The binder in this example, an antibody Fv, covered a stretch of helix and the neighbouring loops on an Lsr2 family protein from Microbacteriaceae. The helix presented both acidic and basic side chains, while the loops offered further acidic groups and exposed backbone.

Target sequence: MARKVVTTLVDDIDGTQIEEGQGETVPFALDGVNYEIDLSDDNAAKLRTALEDYVDKGRRVGRATTGKGAPRRSAGSAPKQDLSAAREWLREHGHKVSERGRISADLLEEYRAATS

Starting design: VH: DVQLQESGPSLVKPSQTLSLTCSVTGDSVTSYLWSWIRKFPGNRLEYMGYVRYDGSTYYNPSLKSRISITRDTSKNQYYLDLNSVTTEDTATYYCANGNLQYWGQGTLVTVSA VL: DIVLTQSPATLSVTPGNSVSLSCRASQSVYTALHWYQQKSHESPRLLIKAASTLLSGIPSRFSGSGSGTDFTLSINSVETEDFGMYFCQQGASHLETFGGGTKLEIK

Backbone model:
């Protein structure tokens, strides 16, 4: 007997059903508490619009990302392990790589292409 | 399956209150959002406001002192009241659901002495 | 208020040709931009939601693109039933607003 599970999202603000492939789950934090909220495309835009001035005027804290936002792509990955091995491989292959700091995306791509 | 139908007078005198009814079938006015929109001569559309599933409302700031949107959950209807109308309120009035996917047929309301 | 500017105001086309209609927002609306068709004596009909999602029952010759402030509705091989008014509408604020419309008419 076959079984199919269908998950549909509902907008947490107004109860609108969110069609497959639309809407998003938006993480946010306030006063050190992390939240997530399921929103239609309109309500996600409303949230961003409402916060736009605060984001524009605020000071961004935390680590710089590698040029373009570094999403949490590390679920199950080992970026720290990749960086250590990547630094050693790149030095062995003639690149100047410091012991600390970020490795450029181009150099990381070269490492990953060579070791895959 | 959601159907909306506007009803009310087609002629209203200046300074009176324009009152319209939207009858809803295929969904409940206690679900999501229910909106009023109007289209002026010359094809300009204006969002007027909504009533939310919990009874709370939002009104266009340009109308806020004159507009009221209410509902009757037992009749599955919601209503527009626009006070102190002038000839500039002459428009086709539409009711629609919250994501503006389902619209009524529209009713022309003329404000004239 | 978020102002939506549609261009051109009128677009004359011979059936069978393709057209593109523009909608520009005065500030980012992200992807919360929707397209409607309205023919004479009819209610607005939702064609495209969230910039690019074609509603069920709308012919595949319609498509939408864009994000942020610049949006396009494209009609590939216009048919005679496509003539009428086209409006964009944003849902990125509680005060949802509409563009001034583009009239698509036979050349």
């Amino acid at each position: 007997m076959a079984r199919k599970v269908v998950t549909t999202l509902v907008d947490d603000i107004d109860g609108t059903q969110i069609e497959e492939g639309q809407g998003e789950t938006v993480p946010f934090a306030l006063d050190g508490v992390n939240y997530e909220i399921d929103l239609s495309d309109d309500n996600a835009a409303k949230l961003r619009t409402a916060l736009e001035d605060y984001v524009d005027k605020g000071r961004r804290v935390g680590r710089a990302t590698t040029g373009k936002g570094a999403p949490r792509r590390s679920a199950g990955s080992a970026p720290k392990q990749d960086l250590s091995a990547a630094r050693e491989w790149l030095r062995e292959h003639g690149h100047k790589v410091s012991e600390r700091g970020r490795i450029s995306a181009d150099l990381l791509e070269e490492y990953r292409a060579a070791t895959s | 399956d959601v159907q909306l139908q506007e009803s009310g007078p087609s002629l209203v005198k200046p300074s009176q209150t324009l009152s319209l009814t939207c009858s809803v079938t295929g969904d409940s006015v206690t679900s999501y959002l229910w909106s009023w929109i109007r289209k002026f001569p010359g094809n300009r559309l204006e969002y007027m406001g909504y009533v939310r599933y919990d009874g709370s409302t939002y009104y266009n700031p340009s109308l806020k002192s004159r507009i009221s949107i209410t509902r009757d959950t037992s009749k599955n209807q919601y209503y527009l009241d626009l006070n102190s109308v002038t000839t500039e309120d002459t428009a086709t009035y539409y009711c629609a659901n919250g994501n503006l996917q389902y619209w009524g047929q529209g009713t022309l309301v003329t404000v004239s002495a | 208020d978020i102002v939506l500017t549609q261009s051109p105001a009128t677009l004359s086309v011979t059936p069978g040709n393709s057209v593109s209609l523009s909608c520009r927002a005065s500030q980012s609306v992200y992807t919360a931009l929707h397209w409607y068709q309205q023919k004479s004596h009819e209610s607005p009909r939702l064609l495209i939601k969230a910039a690019s999602t074609l509603l069920s029952g709308i012919p595949s010759r319609f498509s939408g693109s864009g994000s942020g402030t610049d949006f396009t509705l494209s009609i590939n091989s216009v048919e005679t039933e496509d003539f009428g008014m086209y409006f964009c509408q944003q849902g990125a604020s509680h005060l949802e607003t509409f563009g001034g419309g583009t009239k698509l008419e036979i050349k």

Every structure and change in binding described here was predicted, not measured. Numbering runs sequentially along each chain. Binder residues are marked heavy or light, and all others belong to the target.

## Round 1

The first edits were light alanine 32 to lysine and light glycine 91 to arginine. The alanine had rested against Asp42, and the glycine's backbone had hydrogen-bonded to Lys46.

It seemed that the pair left predicted affinity lower than that of the starting design. No reliable pose emerged. Long side chains may have crowded the helix, and the arginine may have repelled Lys46.

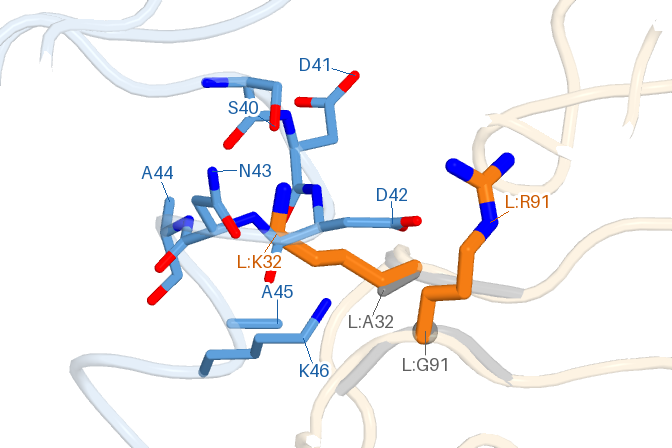
Light alanine 32 to lysine and glycine 91 to arginine, overlaid near Asp42 and Lys46, with old side chains gray, new ones orange and target residues blue. Here and below, any dashes link polar atoms that lie close in one sampled model; some don't hold up in repeat predictions, and the text doesn't count them.

## Round 2

This round changed heavy arginine 52 to serine, light alanine 32 to leucine and light alanine 92 to glycine. The arginine had hydrogen-bonded to the Ile13 backbone, light Ala32 had touched Asp42, and the backbone of light Ala92 had bonded to Thr49.

The variant was expected to bind more weakly than the running best. Its placement was uncertain. Like lysine, leucine may have been too large for light position 32, though neither was tested alone.

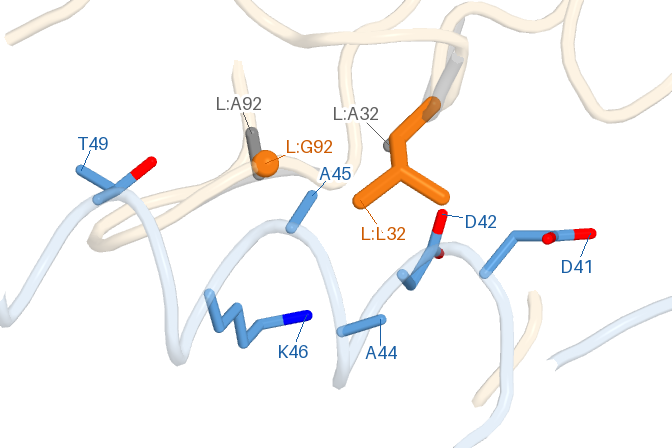
Light alanine 32 to leucine and alanine 92 to glycine, overlaid near Asp42 and Thr49.

## Round 3

The edits were light glutamine 27 to arginine and light threonine 53 to asparagine. The glutamine had grazed Thr49 and Glu52, while the threonine had packed against Gln22 and hydrogen-bonded to it.

For this variant, predicted affinity improved, and it became the running best. The arginine only brushed Glu52, and the asparagine kept the packing without the hydrogen bond. A salt bridge from light Lys49 to Glu19 also disappeared. These contacts did not explain the gain, although a positive charge near Glu52 may have helped.

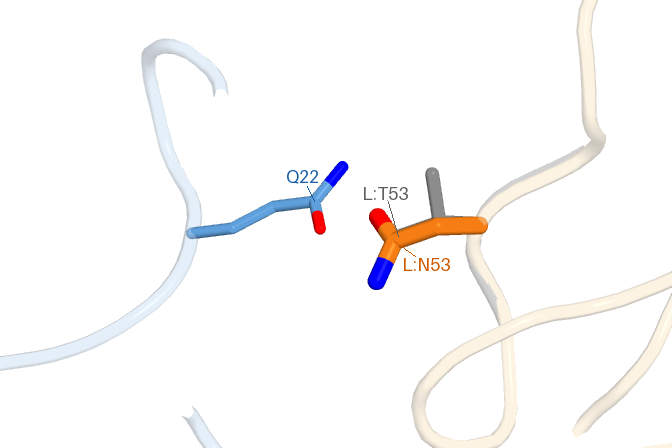
Light threonine 53 to asparagine, beside Gln22.

## Round 4

Three light-chain edits followed: lysine 49 to tyrosine, alanine 50 to asparagine and alanine 92 to aspartate. The old residues had, respectively, skimmed Gln22, packed against Asp41, and touched Ala45 while making a backbone bond to Thr49.

The variant's affinity was estimated to be far lower than that of the running best. It had no dependable pose. Replacing two closely packed alanines with larger polar residues may have spoiled the fit.

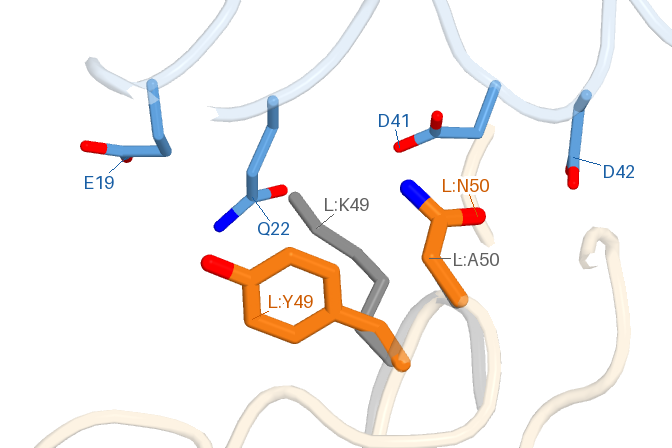
Light lysine 49 to tyrosine and alanine 50 to asparagine, overlaid near Gln22 and Asp41.

## Round 5

This round changed heavy leucine 33 to threonine and light serine 93 to threonine. The leucine had made marginal contact with Asp14, as had the serine with Lys46.

The edits appeared to raise predicted affinity, and both were kept. Heavy Thr33 hydrogen-bonded to Asp14, light Thr93 brushed Lys46 and Thr49, and heavy Arg52 lost its bond to Ile13. The new bond was the likeliest source of the gain, since a hydroxyl can partner an aspartate and a leucine side chain cannot.

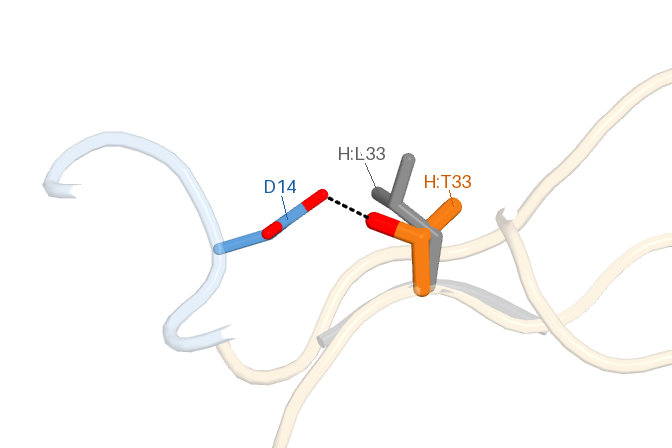
Heavy leucine 33 to threonine beside Asp14, with the old binder laid onto the new pose.

## Round 6

The edits were heavy glycine 26 to alanine and light alanine 92 to glutamine. The glycine had no lasting target contact, whereas the alanine's backbone had bonded to Thr49.

The variant was expected to bind much more weakly than the running best, and it could not be placed with confidence. Glycine, aspartate and glutamine at light position 92 had now all accompanied losses. Alanine may have been small enough to fit while restraining the loop better than glycine.

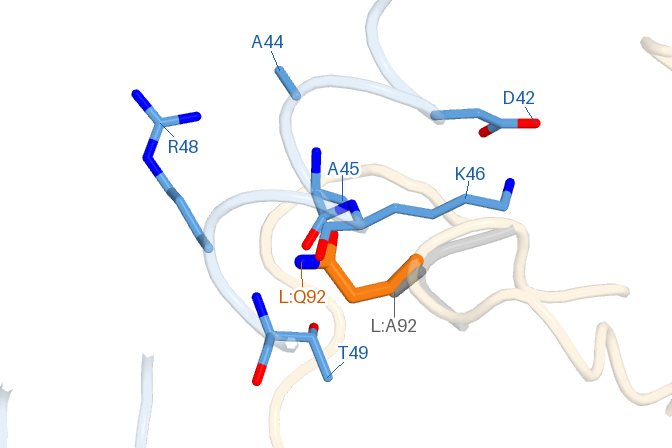
Light alanine 92 to glutamine, overlaid near Ala45 and Thr49.

## Round 7

Next came heavy threonine 33 to histidine and light tyrosine 30 to glutamate. The threonine had bonded to Asp14, and the tyrosine had lain against Ala45 and Arg48.

Predicted affinity declined sharply, and no clear pose was found. Glutamate could in principle pair with Arg48, but it lacked the ring's broad packing surface and may have repelled Glu52. Histidine may also have been too bulky to reproduce the threonine's bond.

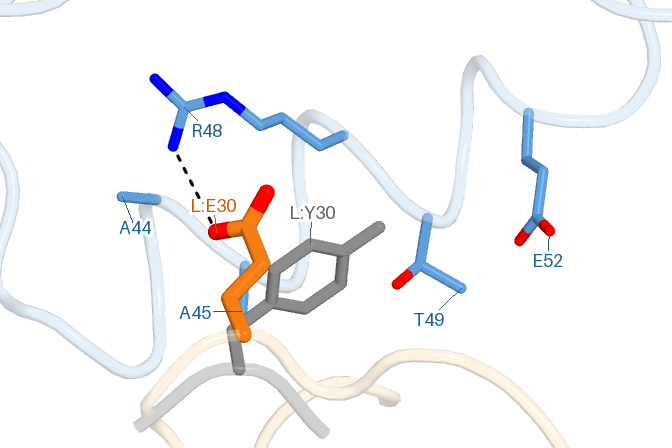
Light tyrosine 30 to glutamate, near Ala45, Arg48 and Glu52.

## Round 8

This round changed heavy aspartate 27 to glutamate and heavy serine 31 to glycine. Neither old residue had touched the target consistently.

Affinity was estimated to be lower than that of the running best. The new residues made no steady contact either, but heavy Tyr32 lost its backbone bond to Asp14 and its packing against Gly15 and Thr16. The edits probably acted indirectly, by altering the loop that held the tyrosine.

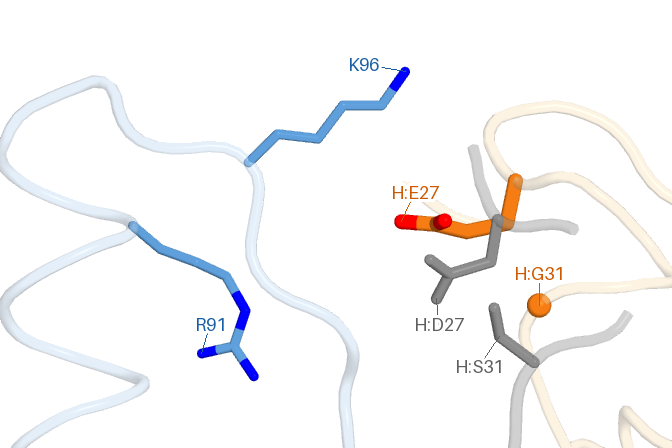
Heavy serine 31 to glycine and aspartate 27 to glutamate, with the target's Arg91 and Lys96.

## Round 9

The edits were heavy glycine 26 to arginine, heavy asparagine 99 to glutamate and light glycine 91 to leucine. Only the last had a steady contact, its backbone bond to Lys46.

The three together seemed to leave predicted affinity far lower. The pose was unresolved. With leucine faring badly as arginine had, crowding at light position 91 was a plausible shared cause, although the heavy edits may have contributed.

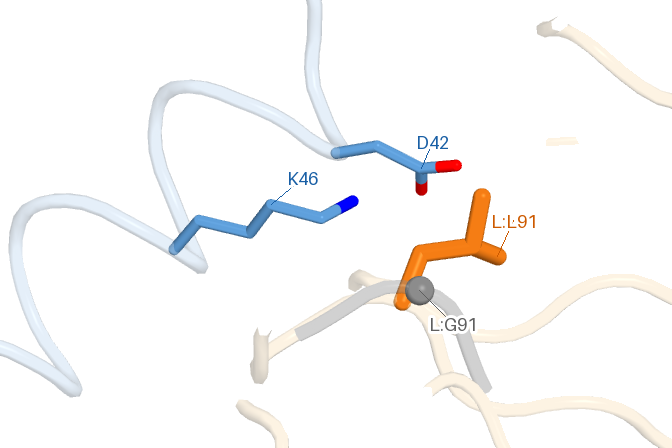
Light glycine 91 to leucine, overlaid near Asp42 and Lys46.

## Round 10

This round changed heavy tyrosine 53 to glycine, light alanine 50 to serine and light histidine 94 to leucine. The old residues had packed against Asp14, Asp41 and Lys46, respectively.

The variant was expected to bind more strongly than the running best, and replaced it. The glycine made no steady contact, and the leucine still lay against Lys46, presumably along its hydrocarbon stem. The serine kept the packing against Asp41 and added a hydrogen bond. That bond, bought with little extra bulk, may have explained the gain, but the edits were not separated.

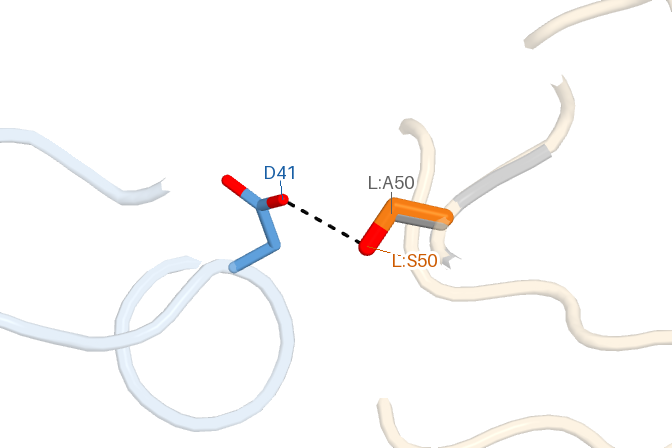
Light alanine 50 to serine, beside Asp41.

## Round 11

The edits were light serine 50 to tyrosine and light glycine 91 to aspartate. The serine had bonded to Asp41, and the glycine's backbone to Lys46.

For this variant, computed affinity fell steeply, with no trustworthy pose. Even a charge complementary to Lys46 brought no rescue, which suggested that space mattered more than charge at light position 91. The tyrosine may equally have been too large beside Asp41.

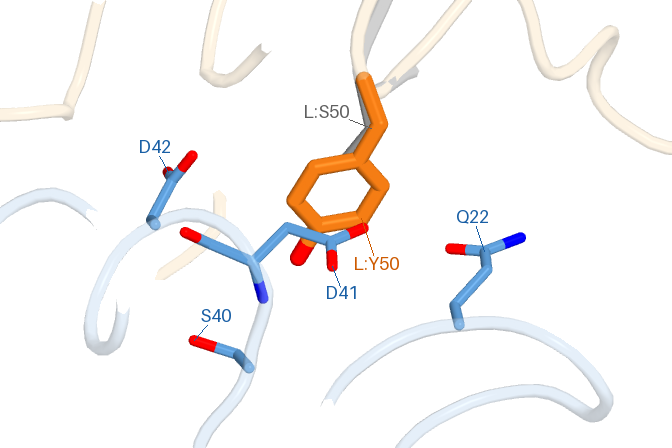
Light serine 50 to tyrosine, overlaid near Asp41.

## Round 12

Next came heavy tyrosine 32 to isoleucine and light threonine 93 to lysine. The tyrosine had covered Gly15 and Thr16 and made a backbone-to-backbone bond with Asp14. The threonine had grazed Lys46 and Thr49.

The variant's affinity was estimated to be below that of the running best. The lysine packed against Thr49, but the isoleucine only skimmed the target loop, and heavy Thr33 lost its bond to Asp14. The flat ring had probably held both heavy-chain bonds in register.

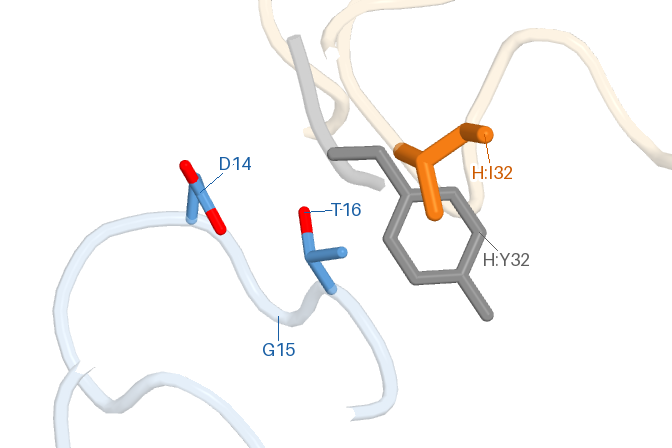
Heavy tyrosine 32 to isoleucine, beside Asp14, Gly15 and Thr16.

## Round 13

Three light-chain edits were made: lysine 49 to tyrosine, serine 50 to lysine and threonine 93 to glutamate. The serine had bonded to Asp41, while light Lys49 had lightly touched Gln22, and light Thr93 had brushed Lys46 and Thr49.

It appeared that these edits left predicted affinity much lower. No convincing pose resulted. Lysine's charge suited Asp41, but like asparagine and tyrosine it may have been too large for light position 50.

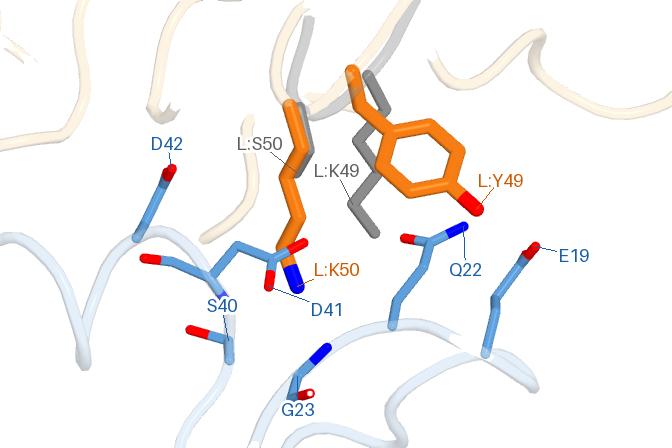
Light serine 50 to lysine and lysine 49 to tyrosine, overlaid near Asp41 and Gln22.

## Round 14

The edits were heavy tyrosine 32 to arginine, heavy serine 56 to glycine and light serine 50 to alanine. The tyrosine had engaged Asp14, Gly15 and Thr16, heavy Ser56 had no stable contact, and light Ser50 had bonded to Asp41.

The variant was expected to bind far more weakly than the running best. The arginine barely reached Asp14, heavy Thr33 again lost its bond, and the glycine remained out of contact. The alanine packed against Asp41 without bonding. Weakening the hold on both aspartates at once probably accounted for the large drop.

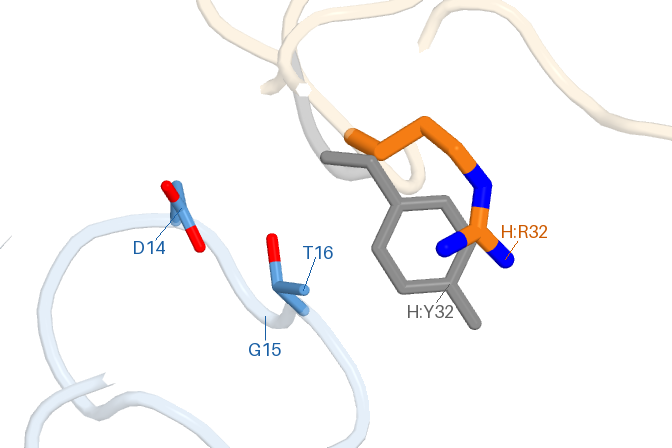
Heavy tyrosine 32 to arginine, beside Asp14, Gly15 and Thr16.

## Round 15

This round changed heavy arginine 52 to tryptophan and light threonine 31 to phenylalanine. The old residues had made only glancing contact, with Ile13 and Asp41 respectively.

Predicted affinity declined greatly. The tryptophan merely brushed Ile13 and Asp14, and the phenylalanine found no steady partner. Heavy Tyr32 and Thr33 both lost their bonds to Asp14, suggesting that the added bulk had displaced the target loop from its seat.

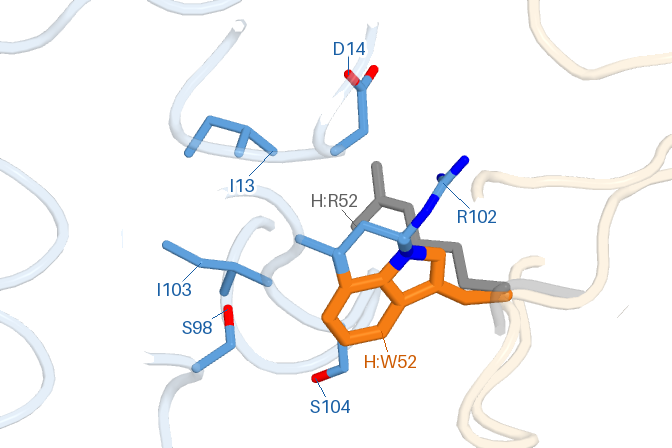
Heavy arginine 52 to tryptophan near Ile13 and Asp14, with the old binder laid onto the new pose.

## The final design

The best design was that of round 10, which carried the edits of rounds 3, 5 and 10. It was predicted to bind far better than the starting design, with a confidently modelled interface.

Final design: VH: DVQLQESGPSLVKPSQTLSLTCSVTGDSVTSYTWSWIRKFPGNRLEYMGYVRGDGSTYYNPSLKSRISITRDTSKNQYYLDLNSVTTEDTATYYCANGNLQYWGQGTLVTVSA VL: DIVLTQSPATLSVTPGNSVSLSCRASRSVYTALHWYQQKSHESPRLLIKSASNLLSGIPSRFSGSGSGTDFTLSINSVETEDFGMYFCQQGATLLETFGGGTKLEIK

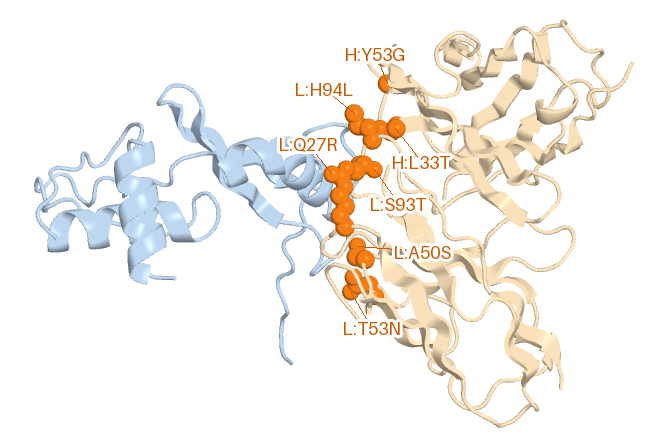
The final complex, with the target pale blue, the binder pale orange and the side chains that differ from the start as orange spheres.

## What the target wanted

At the target loop, the predictions favored a flat ring at heavy position 32, where tyrosine covered Gly15 and Thr16, and a small hydroxyl at heavy position 33 to bond with Asp14.

Along the helix, they favored small residues at light positions 32, 50, 91 and 92: alanine against Asp42, serine bonding to Asp41, and glycine and alanine offering backbone bonds to Lys46 and Thr49. Light Tyr30 covered Ala45, Arg48 and Thr49 and bonded to Glu52, while light Leu94 packed against Lys46 and light Asn53 against Gln22. Light His34 bonded to Asp42, and light Glu96 formed a salt bridge with Lys46 despite lying near Asp42, though neither was ever varied.

Because edits always came in groups, these preferences remained inferences. The predictions argued against bulk at the close-fitting light positions, even with a complementary charge, against removing light Tyr30 or heavy Tyr32, and against nearby edits that loosened the heavy chain's hold on Asp14.